Editing a minibinder against a Cohnella SRPBCC domain-containing protein

The binder covered a surface of this Cohnella SRPBCC domain-containing protein made of strands, loops and helices, where methionines and aromatic side chains lay among acidic ones. The 72-residue minibinder met it mainly with its third and fourth helices.

Target: MANQASNEMVTTVGELDLVMERTFDAPQELVFKVFTEAEHVARWWAPLPYTIPVCKIDLRPGGIWHYCMRSLEGEVQWVRSVYSEIVRPERVSYSSLFSDENAVPNDMIPEQFWTVKIFDVDGKTRLVSQIKYESPEALKLTLDMGMREGYAEALNNLAGYLKELQ

Starting binder: SEEEKAIEELREIYRQFREGEISPKEFLRKVKEISKNSPEIRLLYQILKFLVNGGYMKGFKKLVDRFLEKNQ

Structure prediction before any mutation:
Amino acid sequence: MANQASNEMVTTVGELDLVMERTFDAPQELVFKVFTEAEHVARWWAPLPYTIPVCKIDLRPGGIWHYCMRSLEGEVQWVRSVYSEIVRPERVSYSSLFSDENAVPNDMIPEQFWTVKIFDVDGKTRLVSQIKYESPEALKLTLDMGMREGYAEALNNLAGYLKELQ
Amino acid sequence: SEEEKAIEELREIYRQFREGEISPKEFLRKVKEISKNSPEIRLLYQILKFLVNGGYMKGFKKLVDRFLEKNQ
């Protein structure tokens, strides 16, 4: 009931980045696991009403995370991410672009450079997501497209999913 | 070229949309028609429709603006 809906999302919009921070009632290792294993990511990462029918993760520097989001009407949009840093269980970094089903990227939306930090705080987790952009215009477009609201909803899904697993 | 003609057609229907001459629904319908003749506009249309069907209507104009600026 209250825990998965009662988050204390802290959002900071900088010149070139968006930082979203939230605490989860789950151990650091579990949060890292559900953030990095495809079967788990597919359960929470997409904001409603989208689902993720295909999610493949090669969790290593240079490895590809390739997935699609599907709308209720059946339209799909593919995403290709490339991992740059993985420090288990506390940090992952990757870049993301829209792509096709063969992971061929395009530039229809600005590239996003993610760093996700996972801190243990007395057996709970403080998750800090930083998304960097190459220009203030890229950041603004992404915010106008609803990135902040979409990820906030995905983090609500995560909170519910973590509770389900415990 | 065929692509250049499609881009110019998109500019005109976008002008009509921004000036209130056509509705958002009619705009998307016209973009769909143009997309048949342009791989780039087809990609734009697919993304716009994906966002609309998910309820992500914000940034619609900005995405079209970005597309047109890249294809000047």

Every structure here, and every gain, loss or tie in binding, was a computational estimate rather than a measurement. Each mutant was built on the best design so far, the working design, and compared with it. Edited positions belong to the binder, and their partners are marked as the target's.

1. The first mutant combined I47W, K58F, L63K and K70H. I47 had rested on target F98 and M108, and K70 had held target D107 by a salt bridge and a backbone hydrogen bond. K58 and L63 had only grazed the target. Carrying these edits, the binder was predicted to be far weaker. No reliable pose emerged. Bulk at 47 or charge among hydrophobic neighbors at 63 may have hurt, but neither was tested alone.

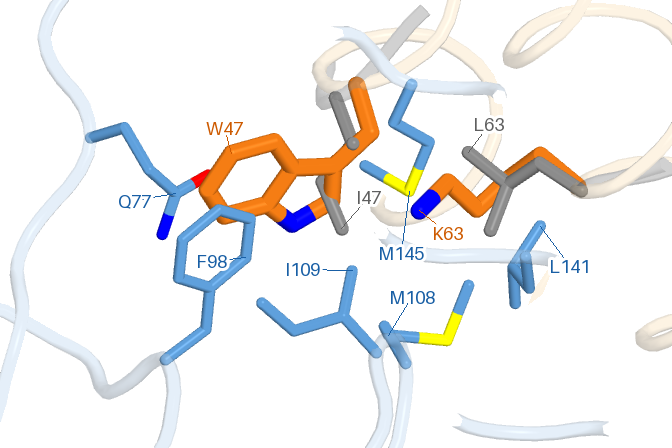
I47W and L63K overlaid on the earlier pose near target F98, M108 and L141, with old side chains gray, new ones orange and target residues blue. Only one of the repeated predictions is pictured each time, with dashes for its possible hydrogen bonds; some don't hold up in repeat predictions, and the text doesn't count them.

2. Next came L43I, L44I, N53Q and R66K. Both leucines had touched target M108, N53 had hydrogen-bonded to target E75, and R66 to the backbone of target D107. The predicted effect on binding was strongly unfavorable, and the complex could not be modelled with confidence. Each swap was chemically conservative, so side-chain shape and reach probably mattered somewhere in the set.

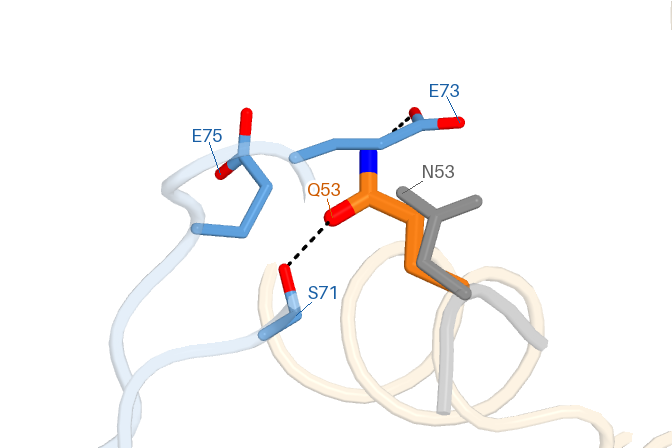
N53Q beside target S71, E73 and E75.

3. This mutant carried G59M, K62R, R66K and F67V. G59 had made a backbone-to-backbone hydrogen bond with target D144, which K62 brushed. R66 had bonded to target D107, and F67 had leaned on target M108. With these edits, the modelled binder appeared to bind much less tightly. M59 reached target F98, I109 and M145, R62 met L141 and D144, and K66 kept the D107 bond. However, the backbone bond at 59 vanished, V67 hardly reached M108, and L51 left target M145. The added methionine may have displaced the helix.

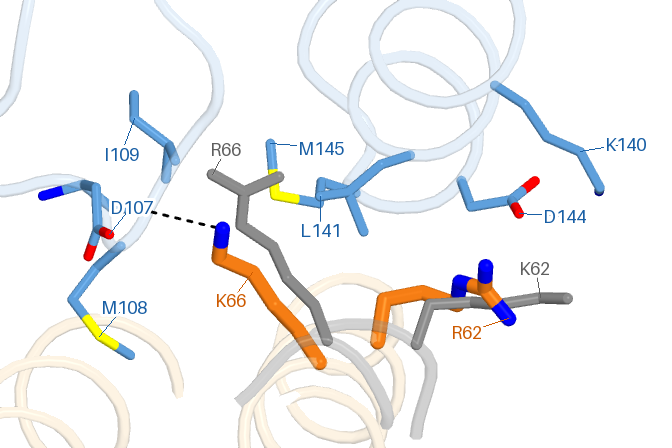
R66K and K62R near target D107, M108, L141 and D144.

4. G54W was tried alone, at a glycine that had lightly touched target P49 and Y50. In this variant, predicted recognition of the target was far poorer, with no dependable pose. The likely reason was that a rigid indole ring was too large for the space beside that loop.

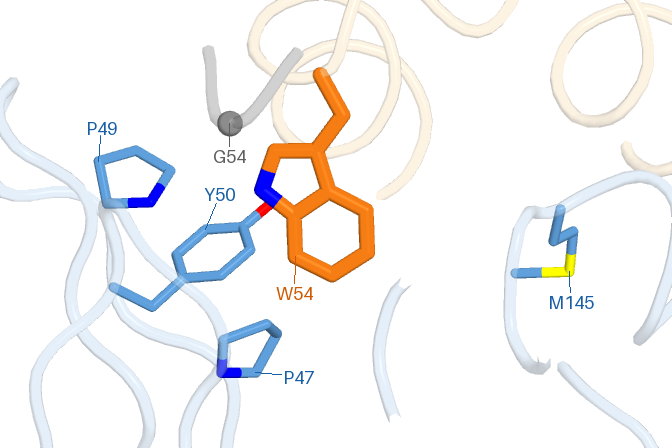
G54W overlaid on the earlier pose, by target P47, P49 and Y50.

5. N53D changed an asparagine that had lain against target E73 and E75, hydrogen-bonding to the latter. The computed call was better, and this became the working design. D53 stayed against E73 but hydrogen-bonded to target S71, while L43 lost touch with target N106. A carboxylate is a good acceptor for a serine hydroxyl, which may explain the gain, although the nearby glutamates made an acid a surprising fit.

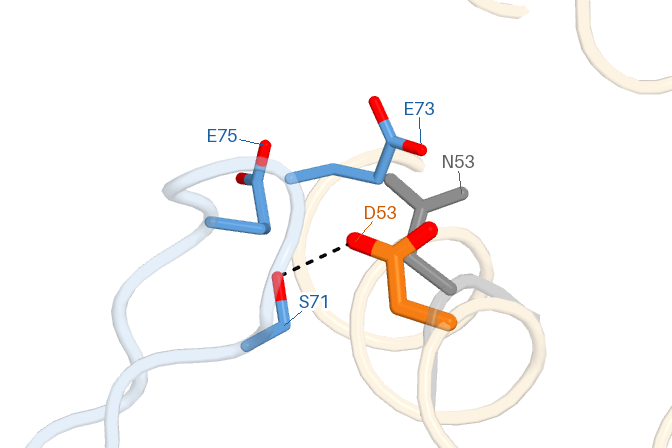
N53D with target S71, E73 and E75.

6. Y56R replaced a loop tyrosine that had sat against target Y50, G146 and G150. Carrying it, the binder was predicted to be about as strong as the working design, and the edit was not kept. R56 retained Y50, hydrogen-bonded to the backbone of target L48 and formed a salt bridge with target E153. These polar gains perhaps just offset the lost ring packing.

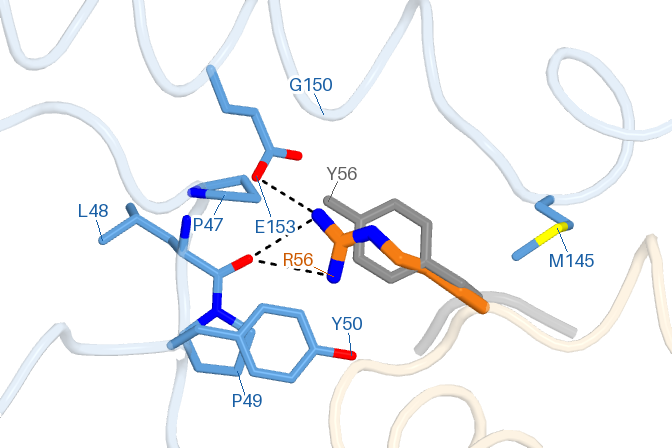
Y56R among target L48, Y50 and E153.

7. D53S, G54L, Y56R and L63Y went in together. D53 had bonded to target S71, the G54 backbone had bonded to target Y50, Y56 had lain against that same tyrosine, and L63 had skimmed target M108, I109 and L141. The computed effect on binding was heavily unfavorable, and no trustworthy pose was found. Since Y56R alone had been neutral, suspicion fell on the other edits or their combination.

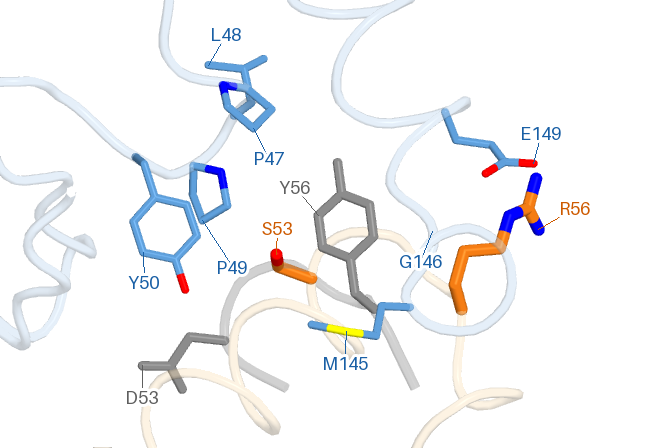
Y56R and D53S, with target P47, Y50, M145 and E149.

8. The next set was L44I, K62F, F67W and K70D. L44 and F67 had flanked target M108, while K62 and K70 had formed salt bridges with target D144 and D107, respectively. With these edits, predicted binding was much looser. W67 still met M108, but I44 scarcely did. F62 touched D144 without pairing with its charge, and D70 had no stable partner. Removing lysines that faced acids was a plausible cause.

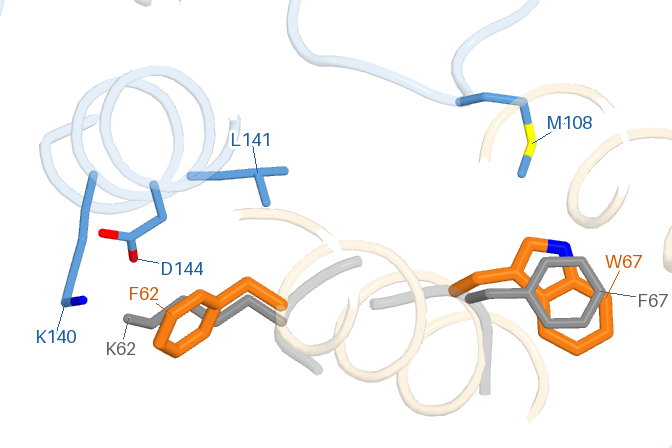
K62F and F67W near target M108, L141 and D144.

9. L43F, I47H, L51F and G54K all fell in the third helix. L43 had contacted target M108, I47 target F98 and M108, L51 target M145, and the G54 backbone target Y50. In this variant, modelled recognition was far poorer than in the working design. Yet F43 added target F98 and N106, H47 hydrogen-bonded to target Q77, F51 kept M145, and K54 paired with target E153. Position 47 did lose M108, and K70 its backbone bond to target D107, but the contacts did not explain so large a drop.

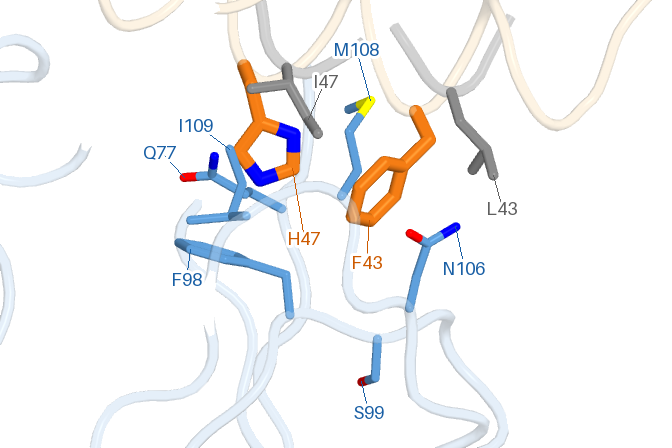
I47H and L43F against target Q77, F98, N106 and M108.

10. L63Y was then tested by itself, at the leucine lying just within reach of target M108, I109 and L141. The computed call was far worse, with no credible pose. That hydrophobic gap probably had no room for a tyrosine ring and its hydroxyl. This edit could have been enough to account for mutant 7.

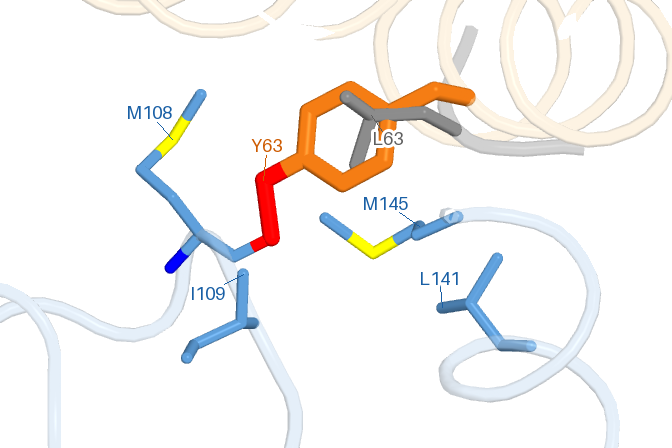
L63Y facing target M108, I109, L141 and M145.

11. This mutant joined L44I, F50V and K70E. L44 had touched target M108, binder F50 had spread across target Y50, M69, E75 and Q77, and K70 had paired with target D107. Carrying these edits, the binder was expected to be much weaker. V50 reached only Y50, I44 nearly lost M108, and E70 put a negative charge beside D107. Reduced packing and repulsion probably outweighed a new salt bridge from K32 to target E75.

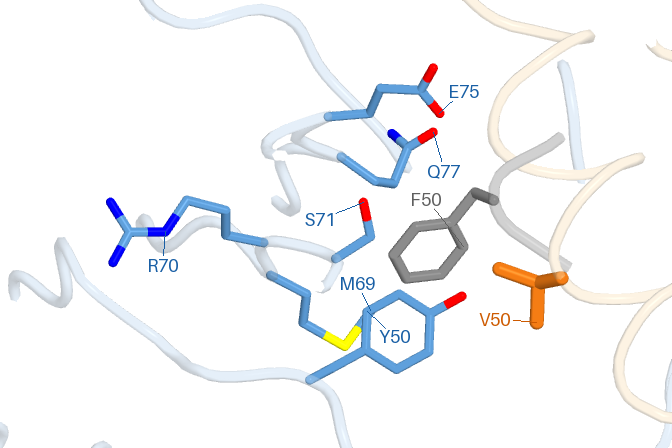
F50V near target Y50, M69, E75 and Q77.

12. E40S, L43V, L63F and R66L followed. E40 and L63 had grazed target M108, L43 had rested on it, and R66 had bonded to the target D107 backbone and touched P110. The predicted effect was severely unfavorable, and the binder's placement was uncertain. A ring at 63 was again suspect, though leucine at 66 also could not supply arginine's side-chain hydrogen bond.

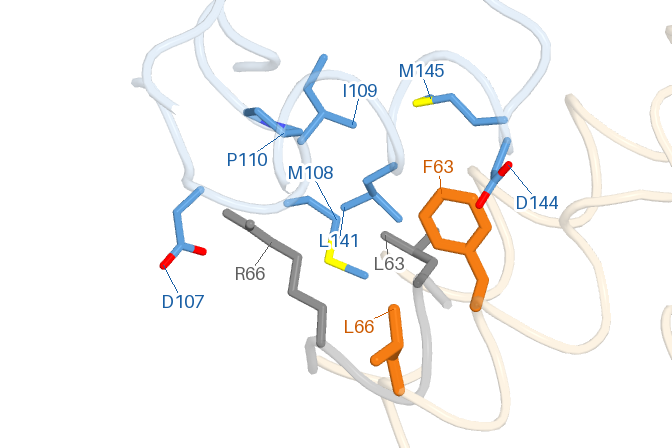
L63F and R66L near target D107, M108, P110 and L141.

13. L44G, I47L, F50K and K70E altered residues that had engaged, in order, target M108, the F98/M108 pair, the patch around Y50 and M69, and D107. With them, the binder was computed to bind far less tightly, and no convincing complex formed. Glycine tends to destabilize helices, lysine brought charge to a partly hydrophobic patch, and glutamate would face an acid. Any of these could have contributed.

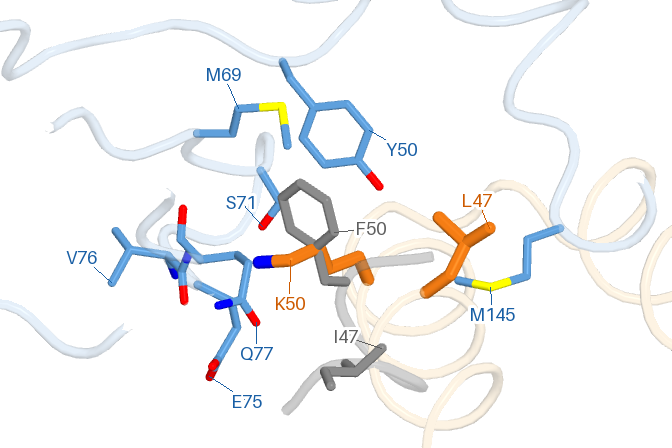
F50K and I47L with target Y50, M69, E75 and Q77.

14. K49Q, F50E and G59S came next. K49 and F50 had both lain against target E75, F50 also covering target Y50 and M69, and G59 had bonded to the target D144 backbone. In this variant, predicted recognition was much poorer, without a reliable pose. The edits made the binder more negative near an acidic strand, a likely liability, and serine may have crowded the close approach at 59.

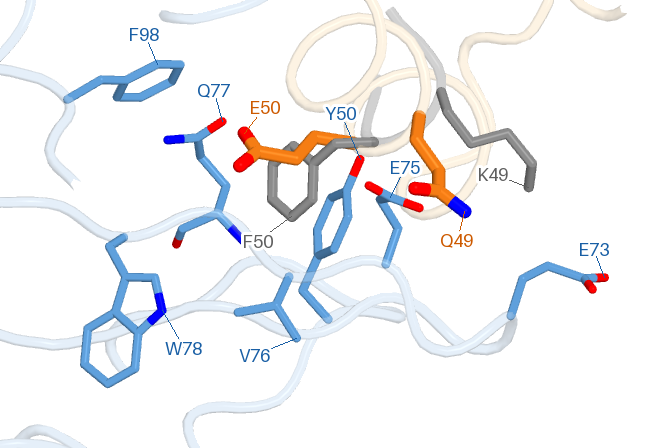
F50E and K49Q overlaid on the earlier pose, near target Y50, E73 and E75.

15. L43S shortened a leucine that had leaned on target M108. The computed call was worse, though by less than the earlier losses. S43 only skimmed target Q77, N106 and M108, which suggested that this position needed enough length to cover the methionine.

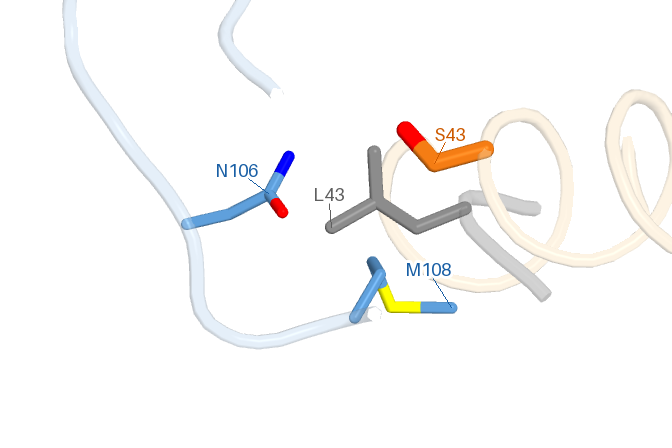
L43S beside target N106 and M108.

16. L43E, I47V, G54L and Y56R were combined. L43 and I47 had shared target M108, with I47 also on F98, while G54 and Y56 had both engaged target Y50. Carrying these edits, the binder was predicted to be stronger, and all four entered the working design. E43 lay along target N106 and M108, V47 kept its partners, L54 met target P47, and R56 touched target M145 and hydrogen-bonded to the G146 backbone. K32 gained a salt bridge to target E75, while L44 left M108. Leucine may have filled space where tryptophan had not fitted, but no edit could be credited alone.

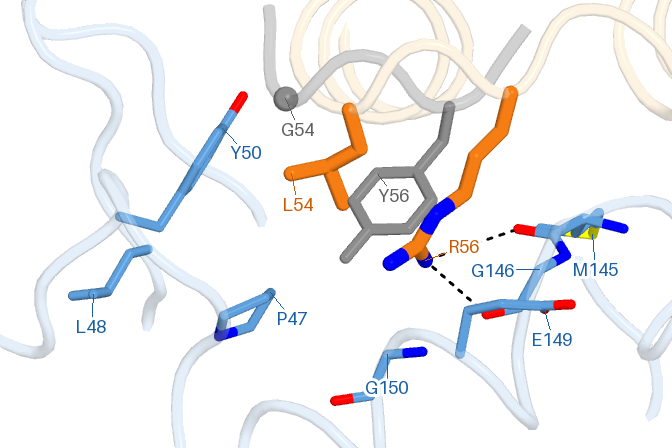
Y56R and G54L among target P47, Y50, M145 and G146.

17. This mutant carried P24A, E40K and F50M. P24 had no steady target contact, E40 had grazed target M108, and F50 now sat on target P47, Y50 and M69. The predicted effect on binding was favorable, and the edits were kept. Neither A24 nor K40 held the target. M50 lay against target Y50, M69 and Q77, L44 regained M108, Q46 bonded to the target V76 backbone, and L54 reached target Y50. Flexible methionine may have let the helix settle, though the other edits could have helped indirectly.

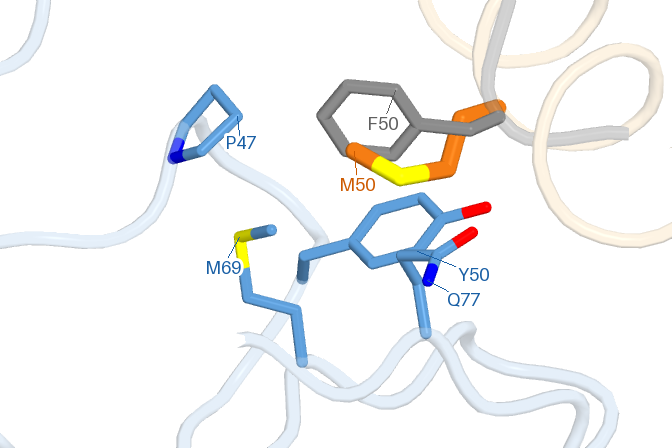
F50M with target P47, Y50, M69 and Q77.

Mutant 17 was the best design overall, carrying P24A, E40K, L43E, I47V, F50M, N53D, G54L and Y56R. It was predicted to bind far better than the start, with a confidently modelled interface.

Final binder: SEEEKAIEELREIYRQFREGEISAKEFLRKVKEISKNSPKIRELYQVLKMLVDLGRMKGFKKLVDRFLEKNQ

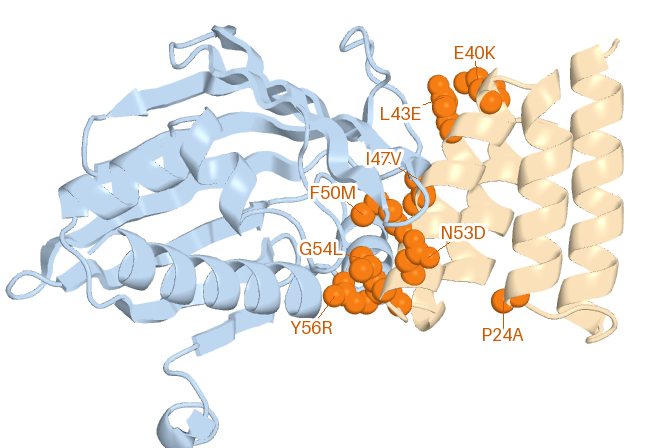
The whole final complex, with the target pale blue, the binder pale orange and side chains that differ from the start as orange spheres.

The predictions favored a hydrophobic center, with binder L44, V47 and F67 around target M108, V47 also on F98, and L51 and L63 on target M145. Position 43 seemed to need reach, with leucine or glutamate serving. Beside target Y50, the models favored methionine at 50, leucine at 54 and aspartate at 53, whose hydrogen bond ended up on that tyrosine. N53D was the only gain isolated to one edit.

Around that center, the favored design set positive side chains against target acids: K32 with E75, K49 with E73, R56 with E153, K58 and K62 with D144, and K70 with D107. R66 and G59 bonded to the target's backbone. The clearest things to avoid, each tested alone, were tryptophan at 54, tyrosine at 63 and serine at 43. On weaker evidence from combined edits, the predictions also disfavored acids at 70, short or charged residues at 50, and any replacement of G59.